Side-chain replacements in an antibody Fv directed at a DUF402 domain-containing protein

The surface that this antibody Fv covers on its target, a DUF402 domain-containing protein, is made largely of strands and their connecting loops, where aromatic and aliphatic side chains lie among several glutamates. No binding has been measured, and every structure and outcome described here is a computed prediction.

The target sequence is: MSLDTWYFISFDGDYIYRNVNPPGQNGWNDKLRWQDIIRVCFHPGNFLEPDELYIFTNEREESYLIPLEADGAQKLWGELIERNLFDAELAIKIMSMTDGLYCWPEEDKKM

The starting design is: VH: QITLKESGPTLVKPTQTLTLTCTFSGFDLYLVDGRLSWIRQPPGKALEWLASINFYDSKYYNPSLKSRLTVTKDTSKNQVVLTMTNMDPVDTATYYCARQFSFSFAYWGQGTLVTVSS VL: DIQMTQSPSSLSTSVGDRVTITCRASQDISYFLAWYQQKPGKAPKLLIYDASKLKSGVASRFSGSGSGTDFTFTISSLQPEDVATYFCQQGFSRPWTFGQGTKLEIK

Predicted structure:
Amino acid sequence: MSLDTWYFISFDGDYIYRNVNPPGQNGWNDKLRWQDIIRVCFHPGNFLEPDELYIFTNEREESYLIPLEADGAQKLWGELIERNLFDAELAIKIMSMTDGLYCWPEEDKKM
Amino acid sequence: QITLKESGPTLVKPTQTLTLTCTFSGFDLYLVDGRLSWIRQPPGKALEWLASINFYDSKYYNPSLKSRLTVTKDTSKNQVVLTMTNMDPVDTATYYCARQFSFSFAYWGQGTLVTVSS
Amino acid sequence: DIQMTQSPSSLSTSVGDRVTITCRASQDISYFLAWYQQKPGKAPKLLIYDASKLKSGVASRFSGSGSGTDFTFTISSLQPEDVATYFCQQGFSRPWTFGQGTKLEIK
Repeated sequence: MSLDTWYFISFDGDYIYRNVNPPGQNGWNDKLRWQDIIRVCFHPGNFLEPDELYIFTNEREESYLIPLEADGAQKLWGELIERNLFDAELAIKIMSMTDGLYCWPEEDKKM
Repeated sequence: QITLKESGPTLVKPTQTLTLTCTFSGFDLYLVDGRLSWIRQPPGKALEWLASINFYDSKYYNPSLKSRLTVTKDTSKNQVVLTMTNMDPVDTATYYCARQFSFSFAYWGQGTLVTVSS
Repeated sequence: DIQMTQSPSSLSTSVGDRVTITCRASQDISYFLAWYQQKPGKAPKLLIYDASKLKSGVASRFSGSGSGTDFTFTISSLQPEDVATYFCQQGFSRPWTFGQGTKLEIK
């Protein structure tokens, strides 16, 4: 069963919402604030693996993992770029990649 | 409190299939990175990542072992299962279940030693 | 696969000394490097992630630095409880790979 039939992403001016109803399992939902986002990472998939977003916030140490196959996830990806939470030039560059991990803002490469 | 515990046989004969179960508690795969991994360590050697699975059933395998590995989950039982076929003495190792933290592994089970011997 | 090479393979030093362990990646991994401590019979414990970030609850005498291919792990003042094997791990691409470890002992 396709992810876009049970994993739903939406957003408004203040929050990103996840509404998740996996087949044969209990569903759940949560939300995160746009203003709490401190880093966004993109892992390009390969032929058999989905692209994945990792959204880091100042409200918890752990990321939010969002597969790009979820319903509304592509629209969320575009909104992250439009809000300058991910660099547009970097986003274009990673479209041709099948591996690696690309984050914005970038960390310094030295101390 | 996050816990992970590996269970399964401690002795396996060459050519047999190993099945290991990781039972976890204290976290919800849906609310964190949602990924559990199997990692092994032969005695005195480096750790080797084997496989990972997340709550939406995306599965990742070490390419060097992919033909021998299957990972599955039963989230209703809080379990992830690793199957490894055609075991050989070189596969003797401690097998760990671990939960991903960012791009590393912060939460580990105690590990289970699996010895492959005739 | 990205090969992770640690140096030295073993180290014996005194309480209070500064300890330095290095890790080299076979290709650029940006800052996606972690350091682990492992004591005999125990699972690894994550100390440092993203090259330099201290995991919550880890003592401040542990630190990490570097980016690209060359990374350094430091214990500023060695304590008796720091006797362990230390590993690096790259998180840039699958398969995630680990260094062979550095066994640290006290003279």

Residues are numbered sequentially along each chain, not by an antibody scheme. At the start, heavy-chain Tyr30, Leu31 and Phe55 gather around target Trp28, while heavy-chain Arg35, Tyr56 and Tyr60 converge on target Glu52. The third heavy-chain loop reaches target Tyr54, Phe56 and Glu62, and the light chain covers the region around target Leu101. This design is the initial running best.

The first step combines heavy-chain L31D + Y60R with light-chain F92V, and the variant's predicted grip on the target is no tighter or looser than before. Heavy-chain Arg60 forms salt bridges with target Glu49 and Glu52, where tyrosine offered packing and a hydrogen bond. However, heavy-chain Asp31 leaves target Trp28, and light-chain Val92 only grazes target Gly100, on which the phenylalanine rested. Gains and losses may cancel, and none of the replacements is kept.

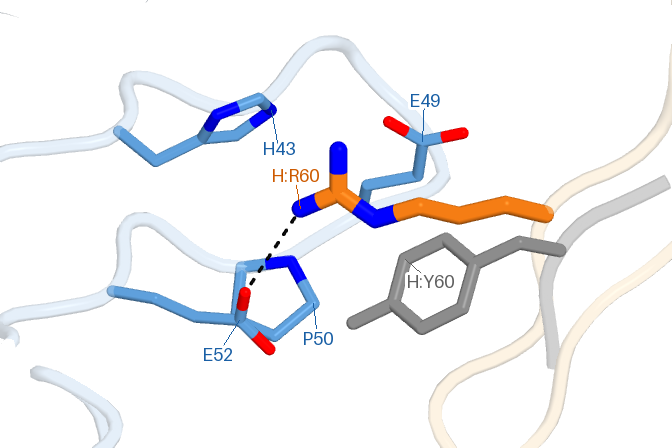
Heavy-chain Y60R, with the old side chain in gray, the new one in orange, and target His43, Glu49, Pro50 and Glu52 in blue. Dashes in these pictures mark polar contacts in a single prediction; the discussion ignores those that don't recur across predictions.

There is reason to expect that heavy-chain L31T makes binding neither stronger nor weaker. The smaller, more polar threonine gives up the leucine's contact with target Trp28, and heavy-chain Phe55 also parts from that ring. This packing therefore seems to contribute little, and the starting design stays in place.

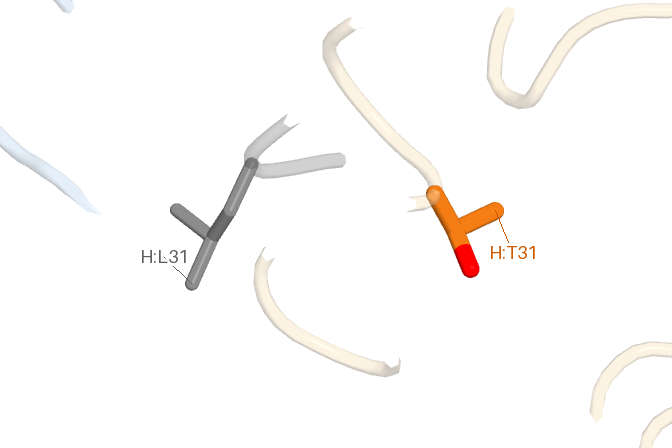
Heavy-chain L31T, with the old binder laid onto the new pose and no target residue near enough to draw.

Following heavy-chain Y30V + L31V + F55L, the target is predicted to be bound about as well as by the running best. Heavy-chain Val30 now lies against target Pro22 and Gln25 and makes a backbone hydrogen bond to target Trp28. Heavy-chain Val31 stays on that tryptophan, while Leu55 of the same chain exchanges it for target Trp6. The smaller side chains appear merely to redistribute contact, and they are not retained.

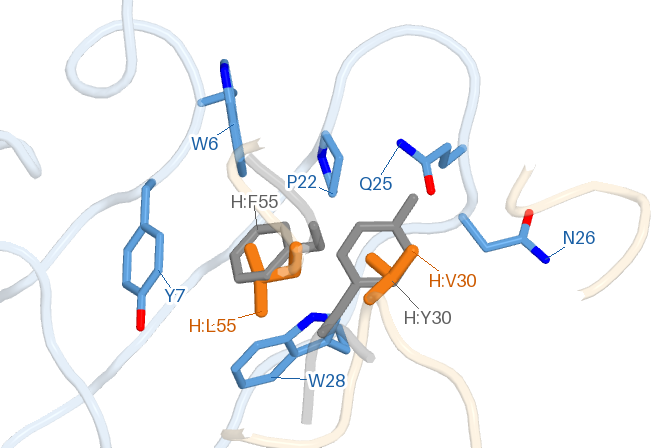
Heavy-chain Y30V + F55L near target Trp6, Tyr7, Pro22, Gln25 and Trp28, with the old binder laid onto the new pose.

Carrying heavy-chain V32Y, the binder forms a modelled interaction that is stronger than that of the running best. The valine only brushes target Glu62, whereas the tyrosine settles among target Trp6, Pro22 and Trp28 and hydrogen-bonds to target Gln25. A large ring with a polar tip plausibly suits this patch, even though heavy-chain Tyr30 and Phe55 lose their hold on target Trp28. This variant becomes the running best.

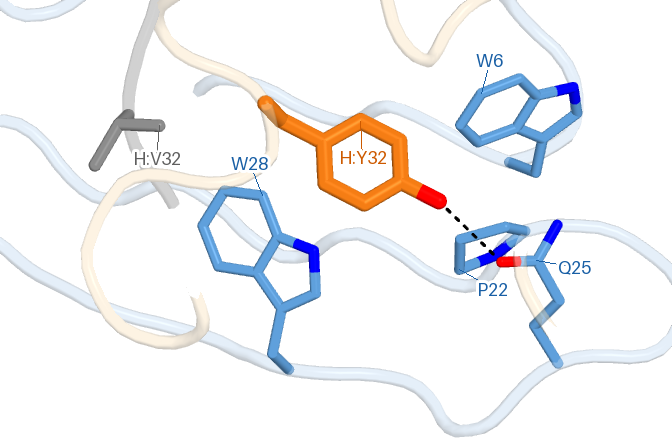
Heavy-chain V32Y among target Trp6, Pro22, Gln25 and Trp28, with the old binder laid onto the new pose.

Upon heavy-chain R35L + Y56I with light-chain S93H, the complex is predicted to form less readily. Heavy-chain Leu35 cannot reproduce the arginine's salt bridge to target Glu52 or its hydrogen bond to target Tyr54. Heavy-chain Ile56 preserves much of the tyrosine's packing, and light-chain His93 gains a hydrogen bond to target Asp99. The missing arginine is thus the likeliest cause, although this step does not isolate it, and the variant is dropped.

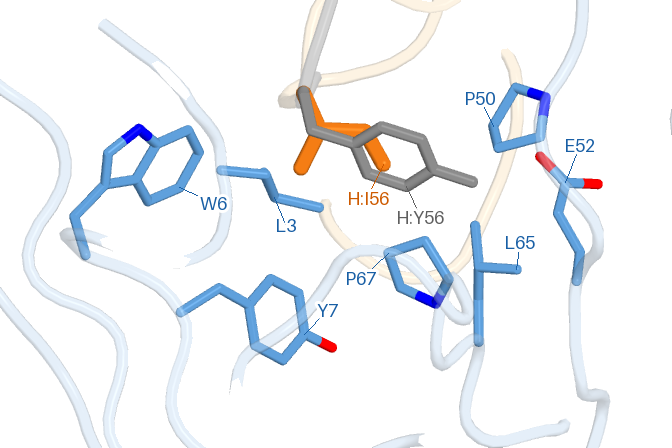
Heavy-chain Y56I beside target Leu3, Trp6, Tyr7, Leu65 and Pro67.

Heavy-chain Y32I + Y56A with light-chain R94H is, by prediction, a probable impairment. Heavy-chain Ile32 has no stable contact where tyrosine met target Trp6, Pro22 and Trp28, and heavy-chain Ala56 is left with a faint touch on target Leu3. Light-chain His94 loses the arginine's salt bridge to target Glu49. Any of these losses could contribute, and the running best stands.

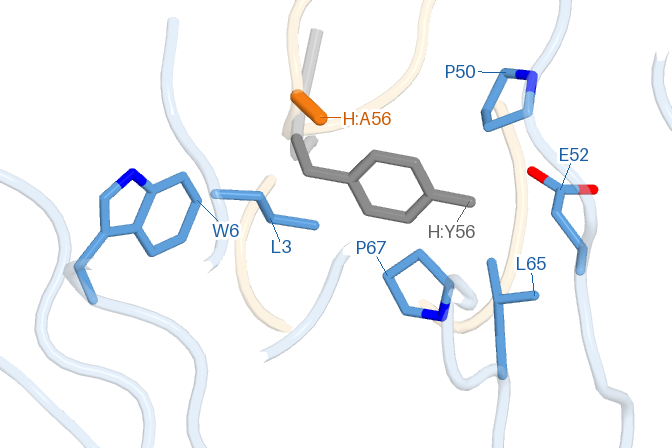
Heavy-chain Y56A with target Leu3, Trp6, Leu65 and Pro67.

The heavy-chain S102N variant's computed grip is about as tight as before. Like the serine, the asparagine rests on target Phe56 and hydrogen-bonds to target Ser63, but its longer amide also reaches the backbone of target Glu61 and Ser63. Meanwhile heavy-chain Tyr32 slips off target Trp28 and heavy-chain Asp33 off target Tyr64, which may offset the added bonds. The variant is not adopted.

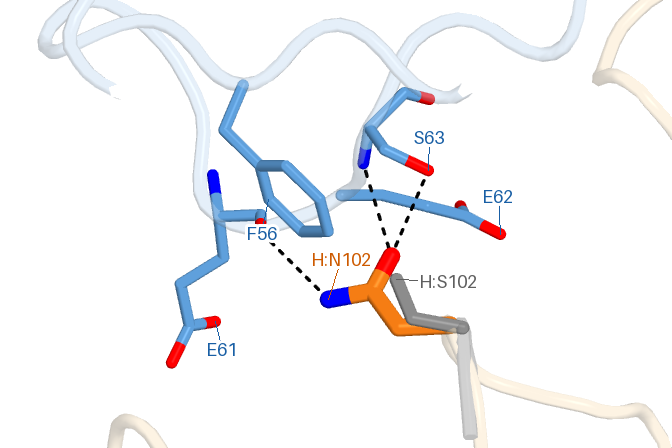
Heavy-chain S102N beside target Phe56, Glu61, Glu62 and Ser63.

There is reason to expect that heavy-chain Y32V + S102N with light-chain P95S makes binding stronger. Heavy-chain Asn102 again bonds to the backbone of target Glu61 and Ser63. Heavy-chain Val32 keeps only target Trp28 of the tyrosine's partners, but heavy-chain Phe55 now meets target Val20 and Trp28, and heavy-chain Ser58 meets target Pro50. Light-chain position 95 has no lasting target contact as either residue, so any effect there is presumably indirect, perhaps through loop shape. No single replacement can take the credit, and all three pass into the new running best.

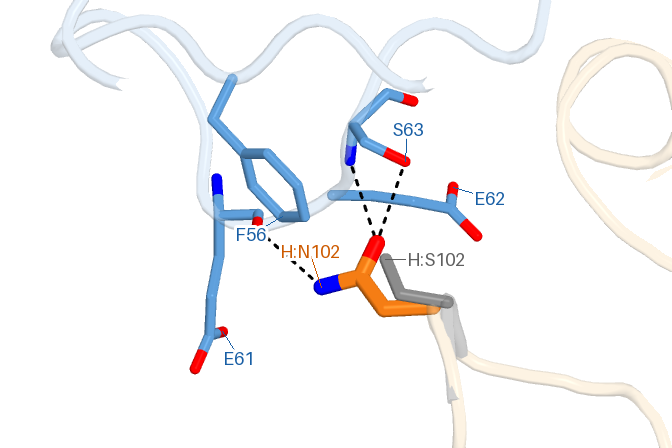
Heavy-chain S102N in the combined variant, with target Phe56, Glu61, Glu62 and Ser63.

Following heavy-chain R99H, the target is expected to be bound as well as by the running best. The shorter, mostly neutral histidine scarcely reaches target Glu62, with which arginine forms a salt bridge, and light-chain Tyr49 and Ser56 lose contacts with target Glu61. These interactions seem to carry little weight, though the arginine stays.

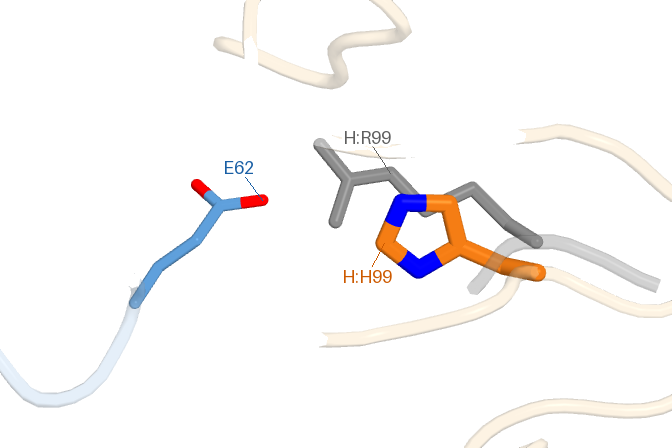
Heavy-chain R99H next to target Glu62.

Carrying heavy-chain R35E + N54D + F103L, the binder forms a predicted interaction weaker than that of the running best. Heavy-chain Glu35 forfeits the arginine's bonds to target Glu52 and Tyr54, and heavy-chain Asp54 brings a negative charge close to that same target glutamate. Heavy-chain Leu103 still touches target Tyr54 and Leu101 but, unlike phenylalanine, misses target Cys41 and Phe56. Both charge mismatch and thinner packing are plausible causes, and the set is discarded.

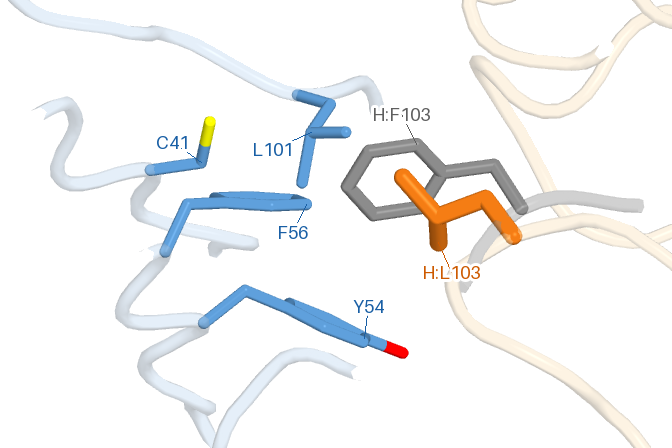
Heavy-chain F103L with target Cys41, Tyr54, Phe56 and Leu101.

Upon heavy-chain Y56F, the modelled complex forms about as readily. Removing the hydroxyl removes a hydrogen bond to target Glu52, while the ring remains on target Leu3 and Pro67 and trades target Trp6 for Leu65. The hydroxyl appears dispensable, perhaps because the glutamate has other partners. The running best is unchanged.

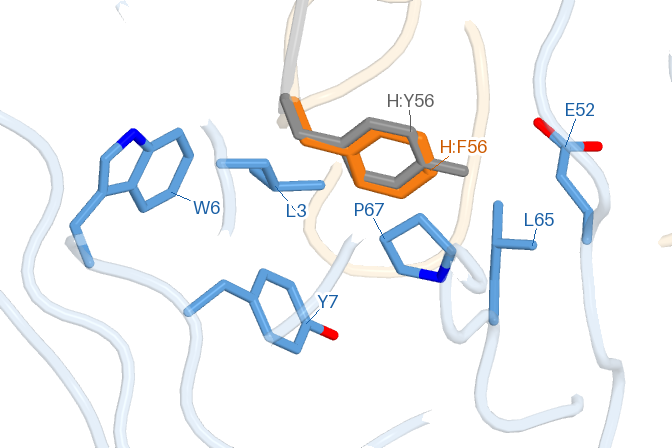
Heavy-chain Y56F among target Leu3, Trp6, Glu52, Leu65 and Pro67.

For heavy-chain Y30H, the prediction is a probable wash. The tyrosine here only skims target Glu62, and the histidine variant makes a backbone hydrogen bond to target Trp28. That bond does not depend on an imidazole ring and seems to add little, so the tyrosine remains.

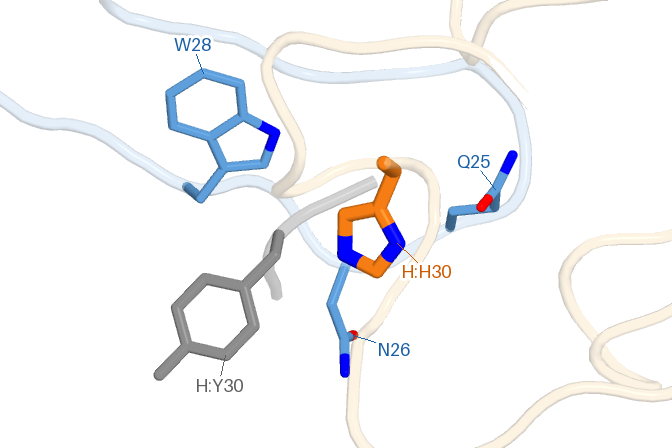
Heavy-chain Y30H near target Gln25, Asn26 and Trp28, with the old binder laid onto the new pose.

The heavy-chain Y30A variant's predicted grip is no tighter or looser than that of the running best. Alanine makes no persistent contact, but the tyrosine has only its glancing approach to target Glu62 to lose. The position appears indifferent to side-chain size, and the replacement is not carried forward.

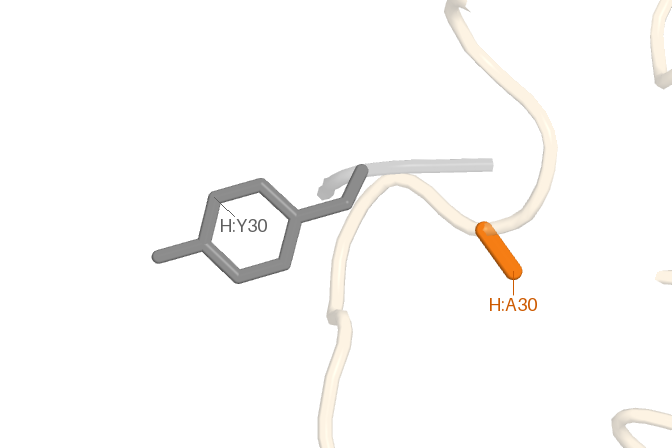
Heavy-chain Y30A, with the old binder laid onto the new pose and no target residue within drawing range.

Light-chain S56E can be expected to make binding neither stronger nor weaker. A hydrogen bond to target Glu61 gives way to a like charge beside it. The contacts do not explain why this apparently unfavorable exchange is tolerated. Serine is retained.

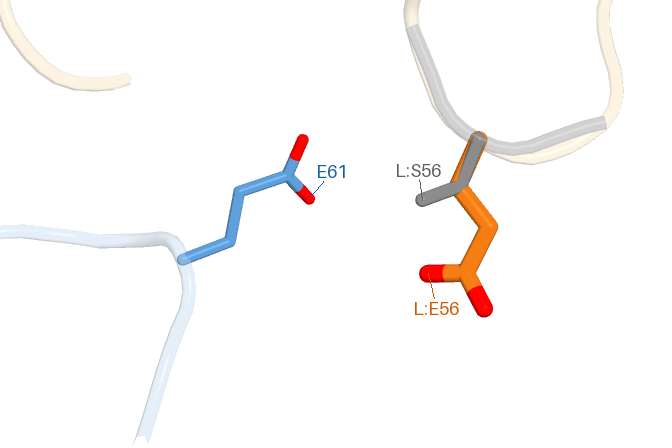
Light-chain S56E next to target Glu61.

Following light-chain R94P, the target is predicted to be bound about as well as by the running best. In that design the arginine forms a salt bridge with target Glu52 and hydrogen bonds involving target Pro44, Pro50 and Asp99. Proline keeps only the packing against target His43. New contacts elsewhere, such as heavy-chain Tyr56 on target Pro50, may compensate, but others are lost and the balance is not readily explained. The replacement is not kept.

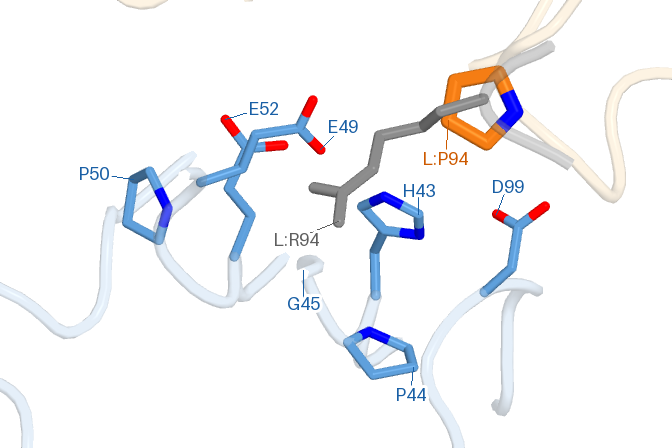
Light-chain R94P with target His43, Pro44, Pro50, Glu52 and Asp99.

The best design overall comes from the eighth step, and its predicted binding is far better than that of the start. Because heavy-chain position 32 returns to valine, it differs from the start only by heavy-chain S102N and light-chain P95S.

Its sequence is: VH: QITLKESGPTLVKPTQTLTLTCTFSGFDLYLVDGRLSWIRQPPGKALEWLASINFYDSKYYNPSLKSRLTVTKDTSKNQVVLTMTNMDPVDTATYYCARQFNFSFAYWGQGTLVTVSS VL: DIQMTQSPSSLSTSVGDRVTITCRASQDISYFLAWYQQKPGKAPKLLIYDASKLKSGVASRFSGSGSGTDFTFTISSLQPEDVATYFCQQGFSRSWTFGQGTKLEIK

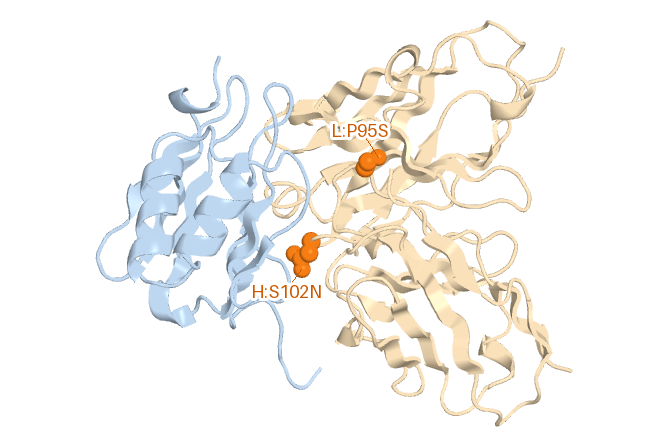
The whole final complex, with the target in pale blue, the binder in pale orange, and the side chains that differ from the start as orange spheres.

Taken together, the predictions favor a binder that meets target Glu52 with positive charge and covers the neighboring hydrophobic patches. This means arginine at heavy-chain 35, phenylalanine at heavy-chain 103 against target Cys41, Tyr54, Phe56 and Leu101, and either tyrosine or phenylalanine at heavy-chain 56 against target Leu3 and Pro67, although the losses at these positions all come from combined replacements. They also favor asparagine at heavy-chain 102, bonded to the target backbone, in company with serine at light-chain 95. At heavy-chain 32, tyrosine helps in the starting background, while valine serves in the final one, where heavy-chain Phe55 shares target Trp28.

Heavy-chain positions 30, 31 and 99 and light-chain positions 56 and 94 tolerate the single replacements tried, so a visible salt bridge or hydrogen bond need not matter to predicted affinity. What the predictions disfavor are combinations that remove heavy-chain Arg35, set acidic side chains near target Glu52, or strip several aromatic rings from the hydrophobic patches.